Q: The target is a putative molybdopterin synthase from Archaea: MVKRARNIEAGAIVTFLGTVRDDGNGIEGMELEAFREAALPELESIEDDAISRFGLLSVQIIHRIGSLAVGDNIVAIVCSAAHRDEAFQGCRYIIEELKAKAPIWKKEIAKNGERWVEQKNLGGQT

The starting nanobody, numbered sequentially like the target, is: EVQLVESGGGLVQPGGSLTLSCAASGSNISGYLMAWYRQAPGKKRELVAGIGIYGGLIYMDSVKGRFTISRDNAKNSVYLQMNSLRAEDTAVYYCAAEDPDGVTLYDGNDYWGQGTLVTVSS

Backbone model:
Amino acid sequence: MVKRARNIEAGAIVTFLGTVRDDGNGIEGMELEAFREAALPELESIEDDAISRFGLLSVQIIHRIGSLAVGDNIVAIVCSAAHRDEAFQGCRYIIEELKAKAPIWKKEIAKNGERWVEQKNLGGQT
Amino acid sequence: EVQLVESGGGLVQPGGSLTLSCAASGSNISGYLMAWYRQAPGKKRELVAGIGIYGGLIYMDSVKGRFTISRDNAKNSVYLQMNSLRAEDTAVYYCAAEDPDGVTLYDGNDYWGQGTLVTVSS
Repeated sequence: MVKRARNIEAGAIVTFLGTVRDDGNGIEGMELEAFREAALPELESIEDDAISRFGLLSVQIIHRIGSLAVGDNIVAIVCSAAHRDEAFQGCRYIIEELKAKAPIWKKEIAKNGERWVEQKNLGGQT
Repeated sequence: EVQLVESGGGLVQPGGSLTLSCAASGSNISGYLMAWYRQAPGKKRELVAGIGIYGGLIYMDSVKGRFTISRDNAKNSVYLQMNSLRAEDTAVYYCAAEDPDGVTLYDGNDYWGQGTLVTVSS
């Protein structure tokens, strides 16, 4: 990911890694489900919007699906820009938009094998 | 591989109801995420409702409370109950079976029906 973000015009590369954290509440992992046909265009839209808003040179998003354990990577975001302020702002914008809009949801897996499934609405208001 | 055939589309007046059906063959849908998408002329395809393998539900905000997705694994079928239909619900509706097996969003195979037209005349 970082190698693909390199560009002689880039003065900054910002990388964000979201991971499954140990919160001390008995969570051993999570299971991620996604509607890929809806999720992939949404990721592209978020990327394009971030590039337009912040003048990013490149954006790459890779999101995991399936069963994850504590400590596993969930999502990686790499942004490059001419200057650091743009790269940081773009990366932050992408993180917030993914959480709000992407049709990806998680189920937490407790030590006793229980599964918890959240209900999710798409963020489209129009 | 899964073959999907939608039915139940048609012309309906605003405020009316329709039930869309999606019959699957070739494989059991119990192992797939099942969804209804729609596409109006000149617009992007959008997820209307989805039901996960473990019963998780997702709905567009604009259809929540009006549409209900359900699956019957014994009949290898998926349904979309559409109530209180509006003109903006006019679209071709597609049933999809989405493969849960993958490492990233870019992995896996998805299967699509041919679509059924729903027209809500004003």

A: Every structure and outcome here is a computational prediction, not an assay result.

Q: The first trial is E98->N + T104->Q. Binder E98 touches target F35 and hydrogen-bonds to the backbone of R36 and E37, while T104 rests on target I62. What is the expected affinity change?

A: A decrease. No reliable binding pose emerges. Losing E98's hydrogen bonds may matter, but the two changes cannot be separated.

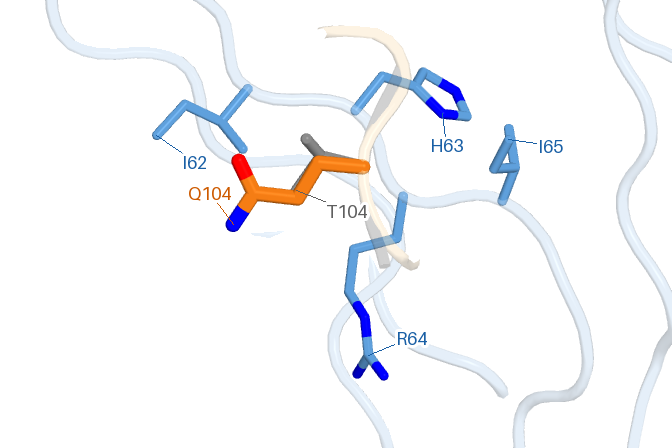
T104->Q near target I62 and R64, with the old side chain gray, the new one orange and target residues blue. Dashes in these pictures mark polar contacts in a single prediction; the text follows the consensus of the predictions, so the two can differ.

Q: Binder L57 and Y59 form backbone hydrogen bonds with target Q119, K120 and L122. Would L57->Q + Y59->F strengthen binding?

A: No, predicted binding stays about the same. Both new residues only graze the target, so those bonds seem dispensable.

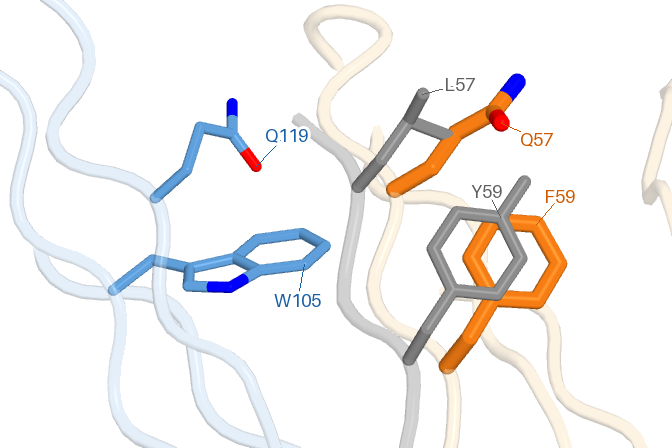
L57->Q + Y59->F with target W105 and Q119.

Q: Binder Y54 hydrogen-bonds to target E31 and touches K107 and R115; I58 contacts target F35, P103, K120 and L122. Does Y54->F + I58->A bind more or less tightly?

A: About equally, as modelled. F54 loses the bond to target E31 but gains a backbone bond to E33, and A58 meets target W105 and L122. The gains may offset the losses.

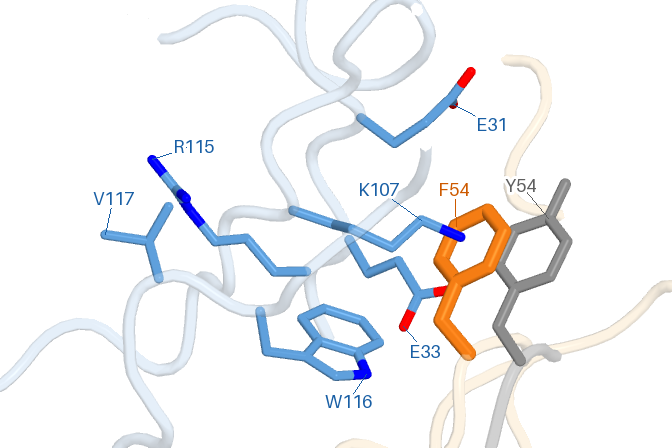
Y54->F near target E31, E33 and K107.

Q: Binder V103 lies against target R64 and bonds through its backbone to R64 and I65. Does L57->I + V103->N keep, gain or lose binding?

A: It is expected to keep it. I57 only brushes target Q119, but N103 retains the backbone bond to target I65, which needs no particular side chain.

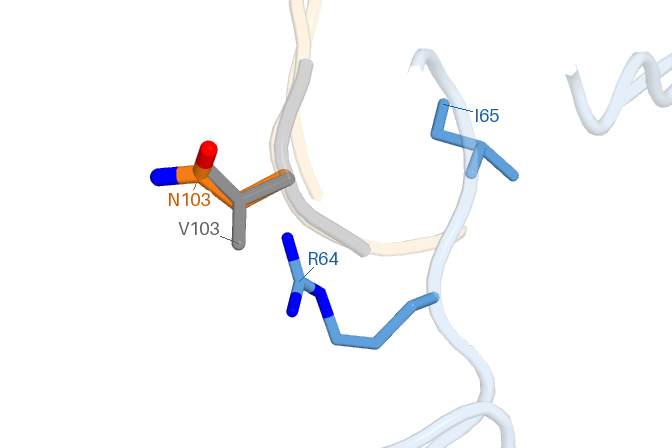
V103->N beside target R64 and I65.

Q: Binder D99's backbone bonds to target R36. How would L57->N + D99->S affect engagement?

A: Predicted engagement is essentially unchanged. N57 skims target Q119 and S99 has no stable contact, suggesting neither original residue is essential. The start remains the working design.

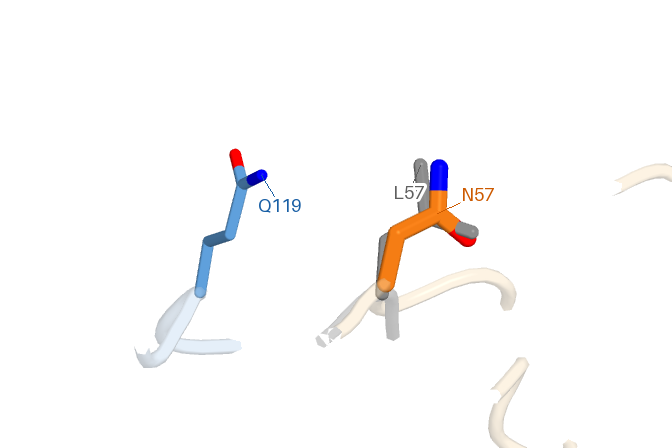
L57->N beside target Q119.

Q: Binder G56 grazes target W105, V117 and Q119, and P100 grazes I65. Binder Y106 touches target L40 and bonds to I61's backbone. Would G56->R + P100->A + Y106->I give me a better binder?

A: Yes, it is predicted to be better, and it becomes the working design. R56 forms a salt bridge with target E33 and lies against W105, though near the positive K107. The backbones of A100 and I106 bond to target G66 and R36 respectively, and binder D101 gains contacts with target G66 and S67. Replacing proline frees a backbone NH, which may help alongside the new charge pair, but no change is isolated here.

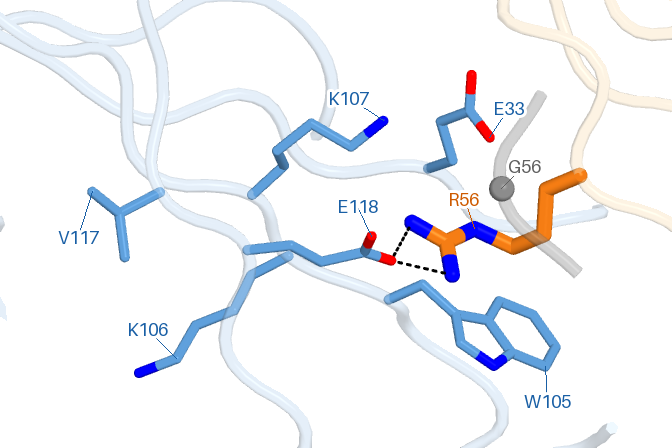
G56->R near target E33, W105 and K107.

Q: Binder G50 lightly touches target F35, and Y59 now has no stable contact. What is the expected affinity change for G50->V + Y59->F?

A: A large decrease, with no dependable pose. Y59->F is tolerated in the starting design, so the likelier cause is valine crowding the space by target F35.

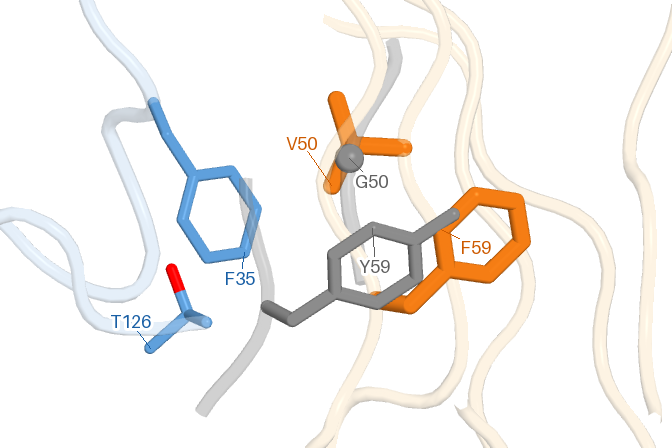
G50->V + Y59->F with target F35 and T126.

Q: Binder Y54 still bonds to target E31, while L105 nestles among target R36, A39, L43, H63 and I65. Would Y54->R + L105->Q make binding stronger?

A: No, predicted binding weakens greatly, and no convincing complex forms. Polar glutamine probably suits that largely hydrophobic pocket poorly, though R54 may contribute.

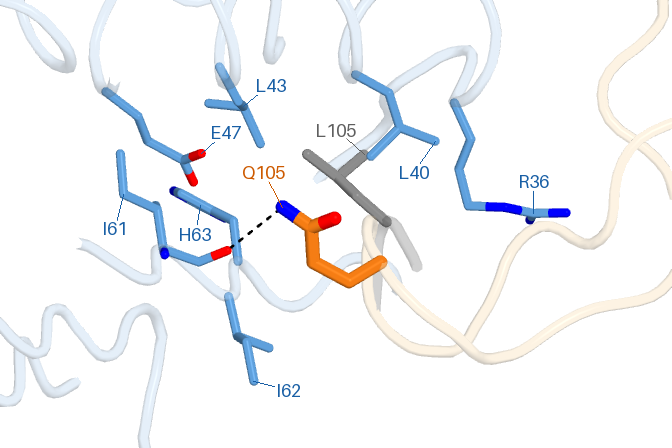
L105->Q among target L40, L43 and H63.

Q: Binder G52 brushes target E33 and F35. Does G52->D + Y54->F bind more or less tightly than the working design?

A: Less tightly, by prediction. F54 touches target E31 and E33, but D52 puts a negative charge beside that same E33, and binder I53 loses its backbone bond there. Repulsion is plausible, since the earlier variant with F54 holds level.

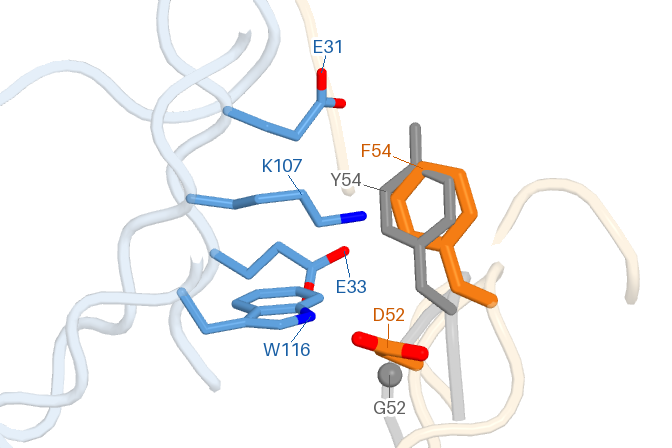
G52->D + Y54->F near target E31 and E33.

Q: Binder D99 now grazes target I65, A100 bonds to target G66, and Y59 lacks a steady partner. Does Y59->H + D99->E + A100->D keep, gain or lose binding?

A: It is expected to lose a great deal. With no trustworthy pose, contacts cannot explain why.

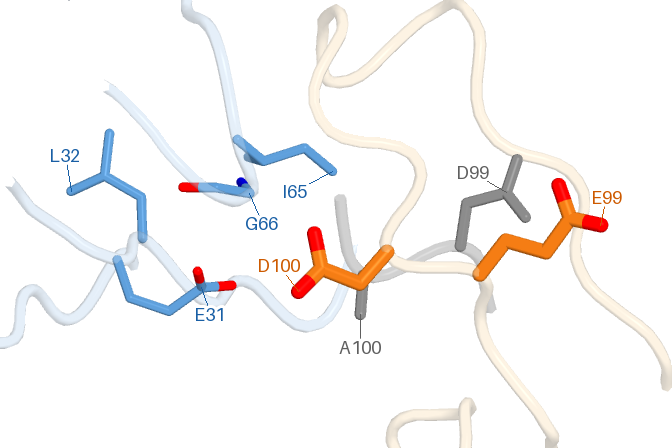
D99->E + A100->D near target E31, I65 and G66.

Q: Binder T104 lies along target I62, H63 and R64, and G108's backbone bonds to target R36. How would T104->S + G108->S alter engagement?

A: It sharply weakens modelled engagement, leaving the pose uncertain. The CDR3 loop may need threonine's methyl group, glycine's flexibility, or both.

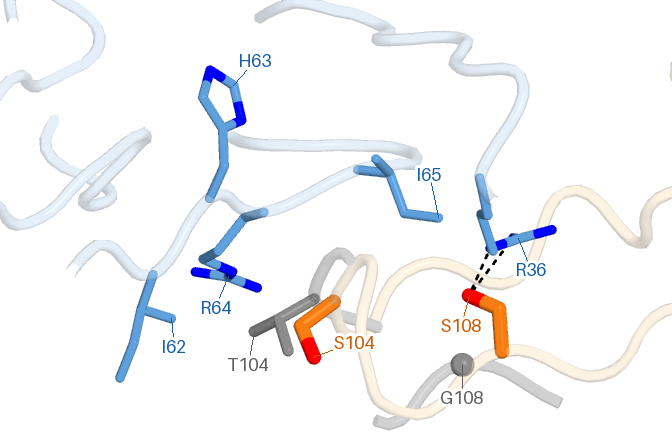
T104->S + G108->S near target R36, I62 and R64.

Q: Binder L33 contacts target E33, A34 and F35, L57 grazes target T126, and L105 fills its pocket. Would L33->D + L57->I + L105->V be a better binder?

A: No, it is predicted to be far worse, with no reliable pose. Aspartate near target E33 and F35 could be costly, and valine may underfill the pocket.

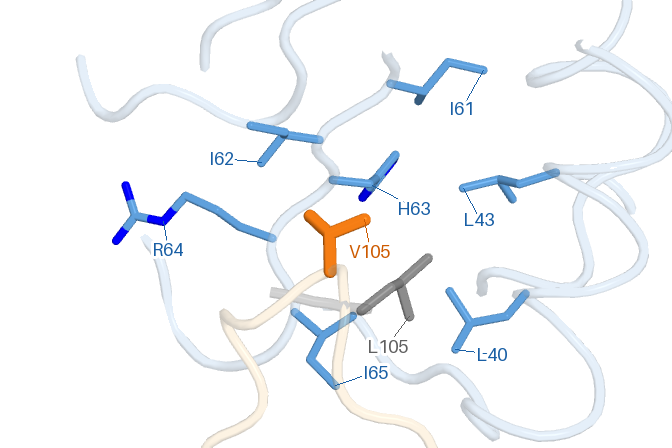
L105->V, overlaid on the earlier design's pose, near target L40, L43 and I65.

Q: Binder I58 now rests on target F35 and W105, with Y54 and L105 placed as before. What affinity change is expected from Y54->T + I58->L + L105->I?

A: None to speak of. T54 makes only faint contact, L58 keeps both aromatic partners, and I105 occupies the pocket with its backbone bonds intact. Preserving hydrophobic bulk at 58 and 105 appears sufficient.

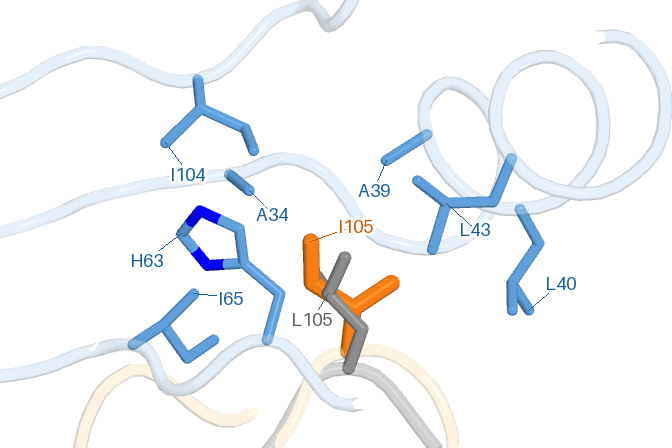
L105->I among target A39, L40, L43 and I65.

Q: The backbones of binder I53 and G108 bond to target E33 and R36 respectively, and D101 contacts target G66 and S67. Would I53->R + D101->Q + G108->Y strengthen binding?

A: No, computed binding weakens. R53 forms salt bridges with target E31 and E33, and Y108 lies against target R36 and I65. However, Q101 loses the S67 bond, and binder V103 and T104 shed contacts. Loosening CDR3 may outweigh the gains.

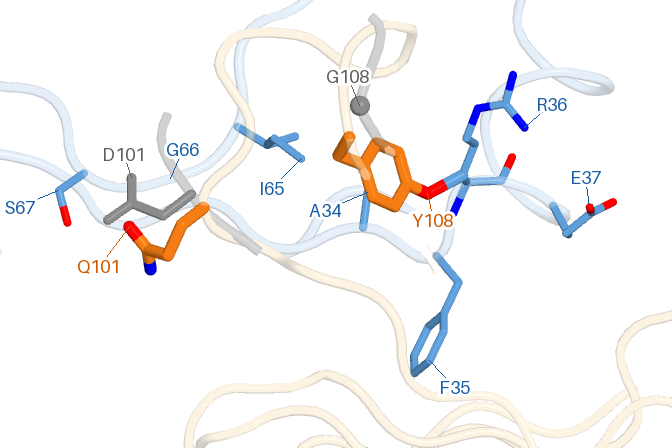
D101->Q + G108->Y near target R36, I65 and S67.

Q: Binder R56 pairs with target E33, and V103 contacts target I65. Does R56->M + V103->W bind more or less tightly?

A: Less tightly, as modelled. M56 still touches target W105 but cannot form the salt bridge. W103 leans on target R64, while binder D101 loses its contacts. Either loss could be responsible.

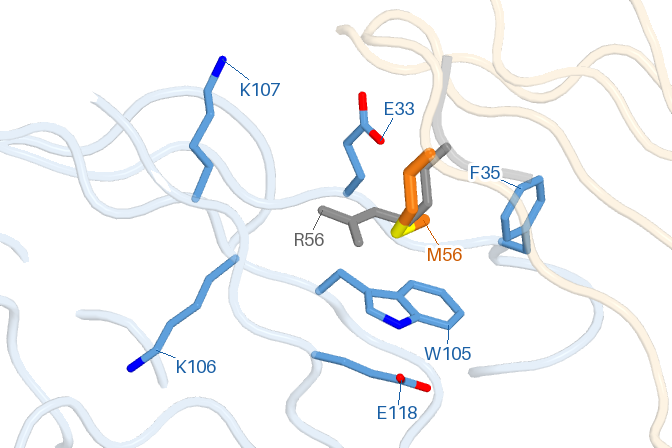
R56->M near target E33 and W105.

Q: With binder R56 on target E33 and T104 along target I62 to R64, would R56->E + T104->D keep, gain or lose binding?

A: It is expected to lose binding. E56 pairs with target K107 but faces the negative E33, and D104 keeps only target I62. This again suggests that arginine is useful at 56, although D104 may share the blame.

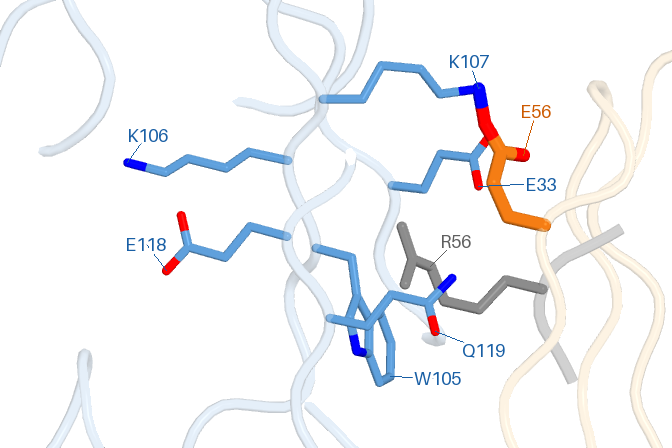
R56->E near target E33 and K107.

Q: Binder A100 shares a backbone bond with target G66, while Y59 has no firm contact. How would Y59->T + A100->V affect engagement?

A: Predicted engagement falls steeply, and no clear pose remains. Position 100 may have little room, as the aspartate variant also suggests, but both trials change 59 too.

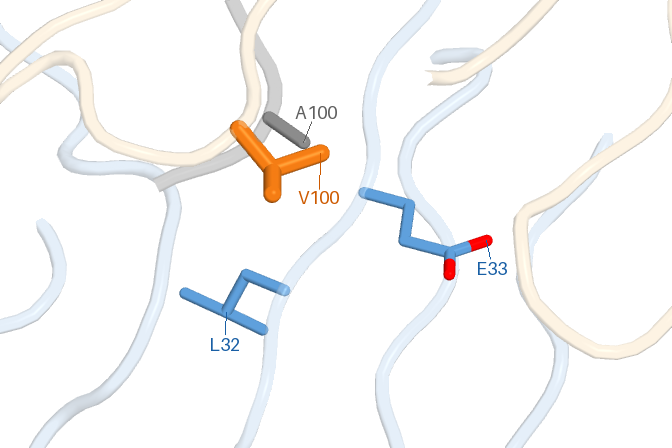
A100->V near target L32 and E33.

Q: Binder I53's backbone bonds to target E33, and D110 forms a salt bridge with target R36 while sitting near E37. Would I53->V + D110->T give me a better binder?

A: Yes, a far better one by prediction, and it becomes the working design. V53 keeps the backbone bond, and T110 hydrogen-bonds to both target R36 and E37. Binder E98 and L105 also gain packing against target R36 and L40 respectively. Relieving repulsion with E37 is a plausible reason, though V53 may contribute.

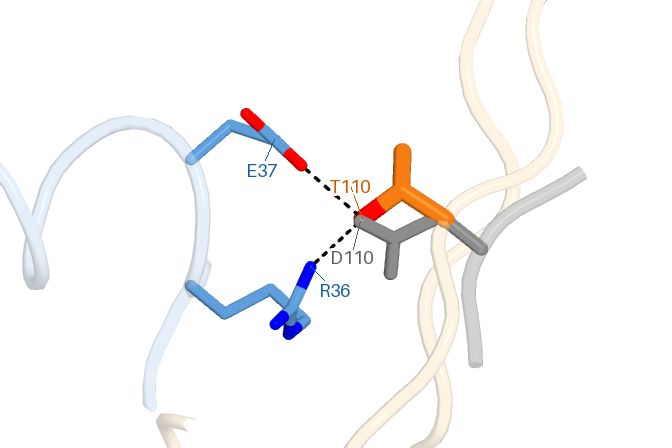
D110->T beside target R36 and E37.

Q: Which design ranks highest overall?

A: The one carrying I53->V + G56->R + P100->A + Y106->I + D110->T: EVQLVESGGGLVQPGGSLTLSCAASGSNISGYLMAWYRQAPGKKRELVAGIGVYGRLIYMDSVKGRFTISRDNAKNSVYLQMNSLRAEDTAVYYCAAEDADGVTLIDGNTYWGQGTLVTVSS

Its predicted binding is far better than the start's, with moderate confidence in the modelled interface.

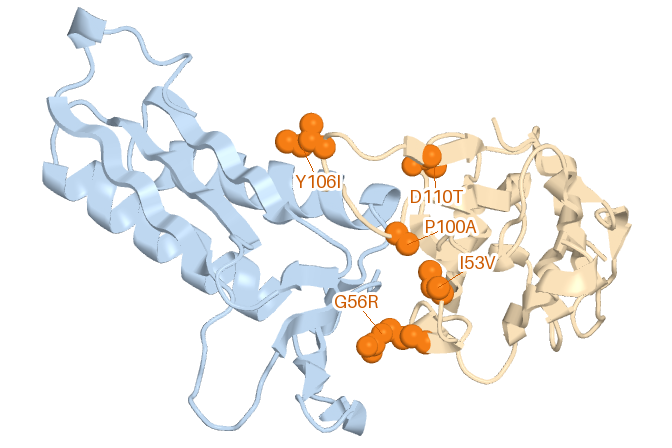
The final complex, with the target pale blue, the binder pale orange and side chains that differ from the start as orange spheres.

Q: What does this target want from a binder?

A: The predictions favor leucine or isoleucine at binder 105, in the pocket by target A39, L40, H63 and I65, and a hydrophobic surround for target F35 from binder L33, A35, L47 and I58. They favor arginine at 56 facing target E33, and neutral threonine at 110 between target R36 and E37, alongside valine at 53. Binder E98 and the CDR3 backbone hold target R36, the loop also bonds to H63, I65 and G66, and framework residues Y37, R45 and W112 meet target E37.

Binder positions 54, 57 and 58 appear more tolerant. Although changes always come in groups here, the predictions argue against acidic residues near target E33, a polar or smaller side chain at 105, replacing T104, and enlarging G50, A100 or G108.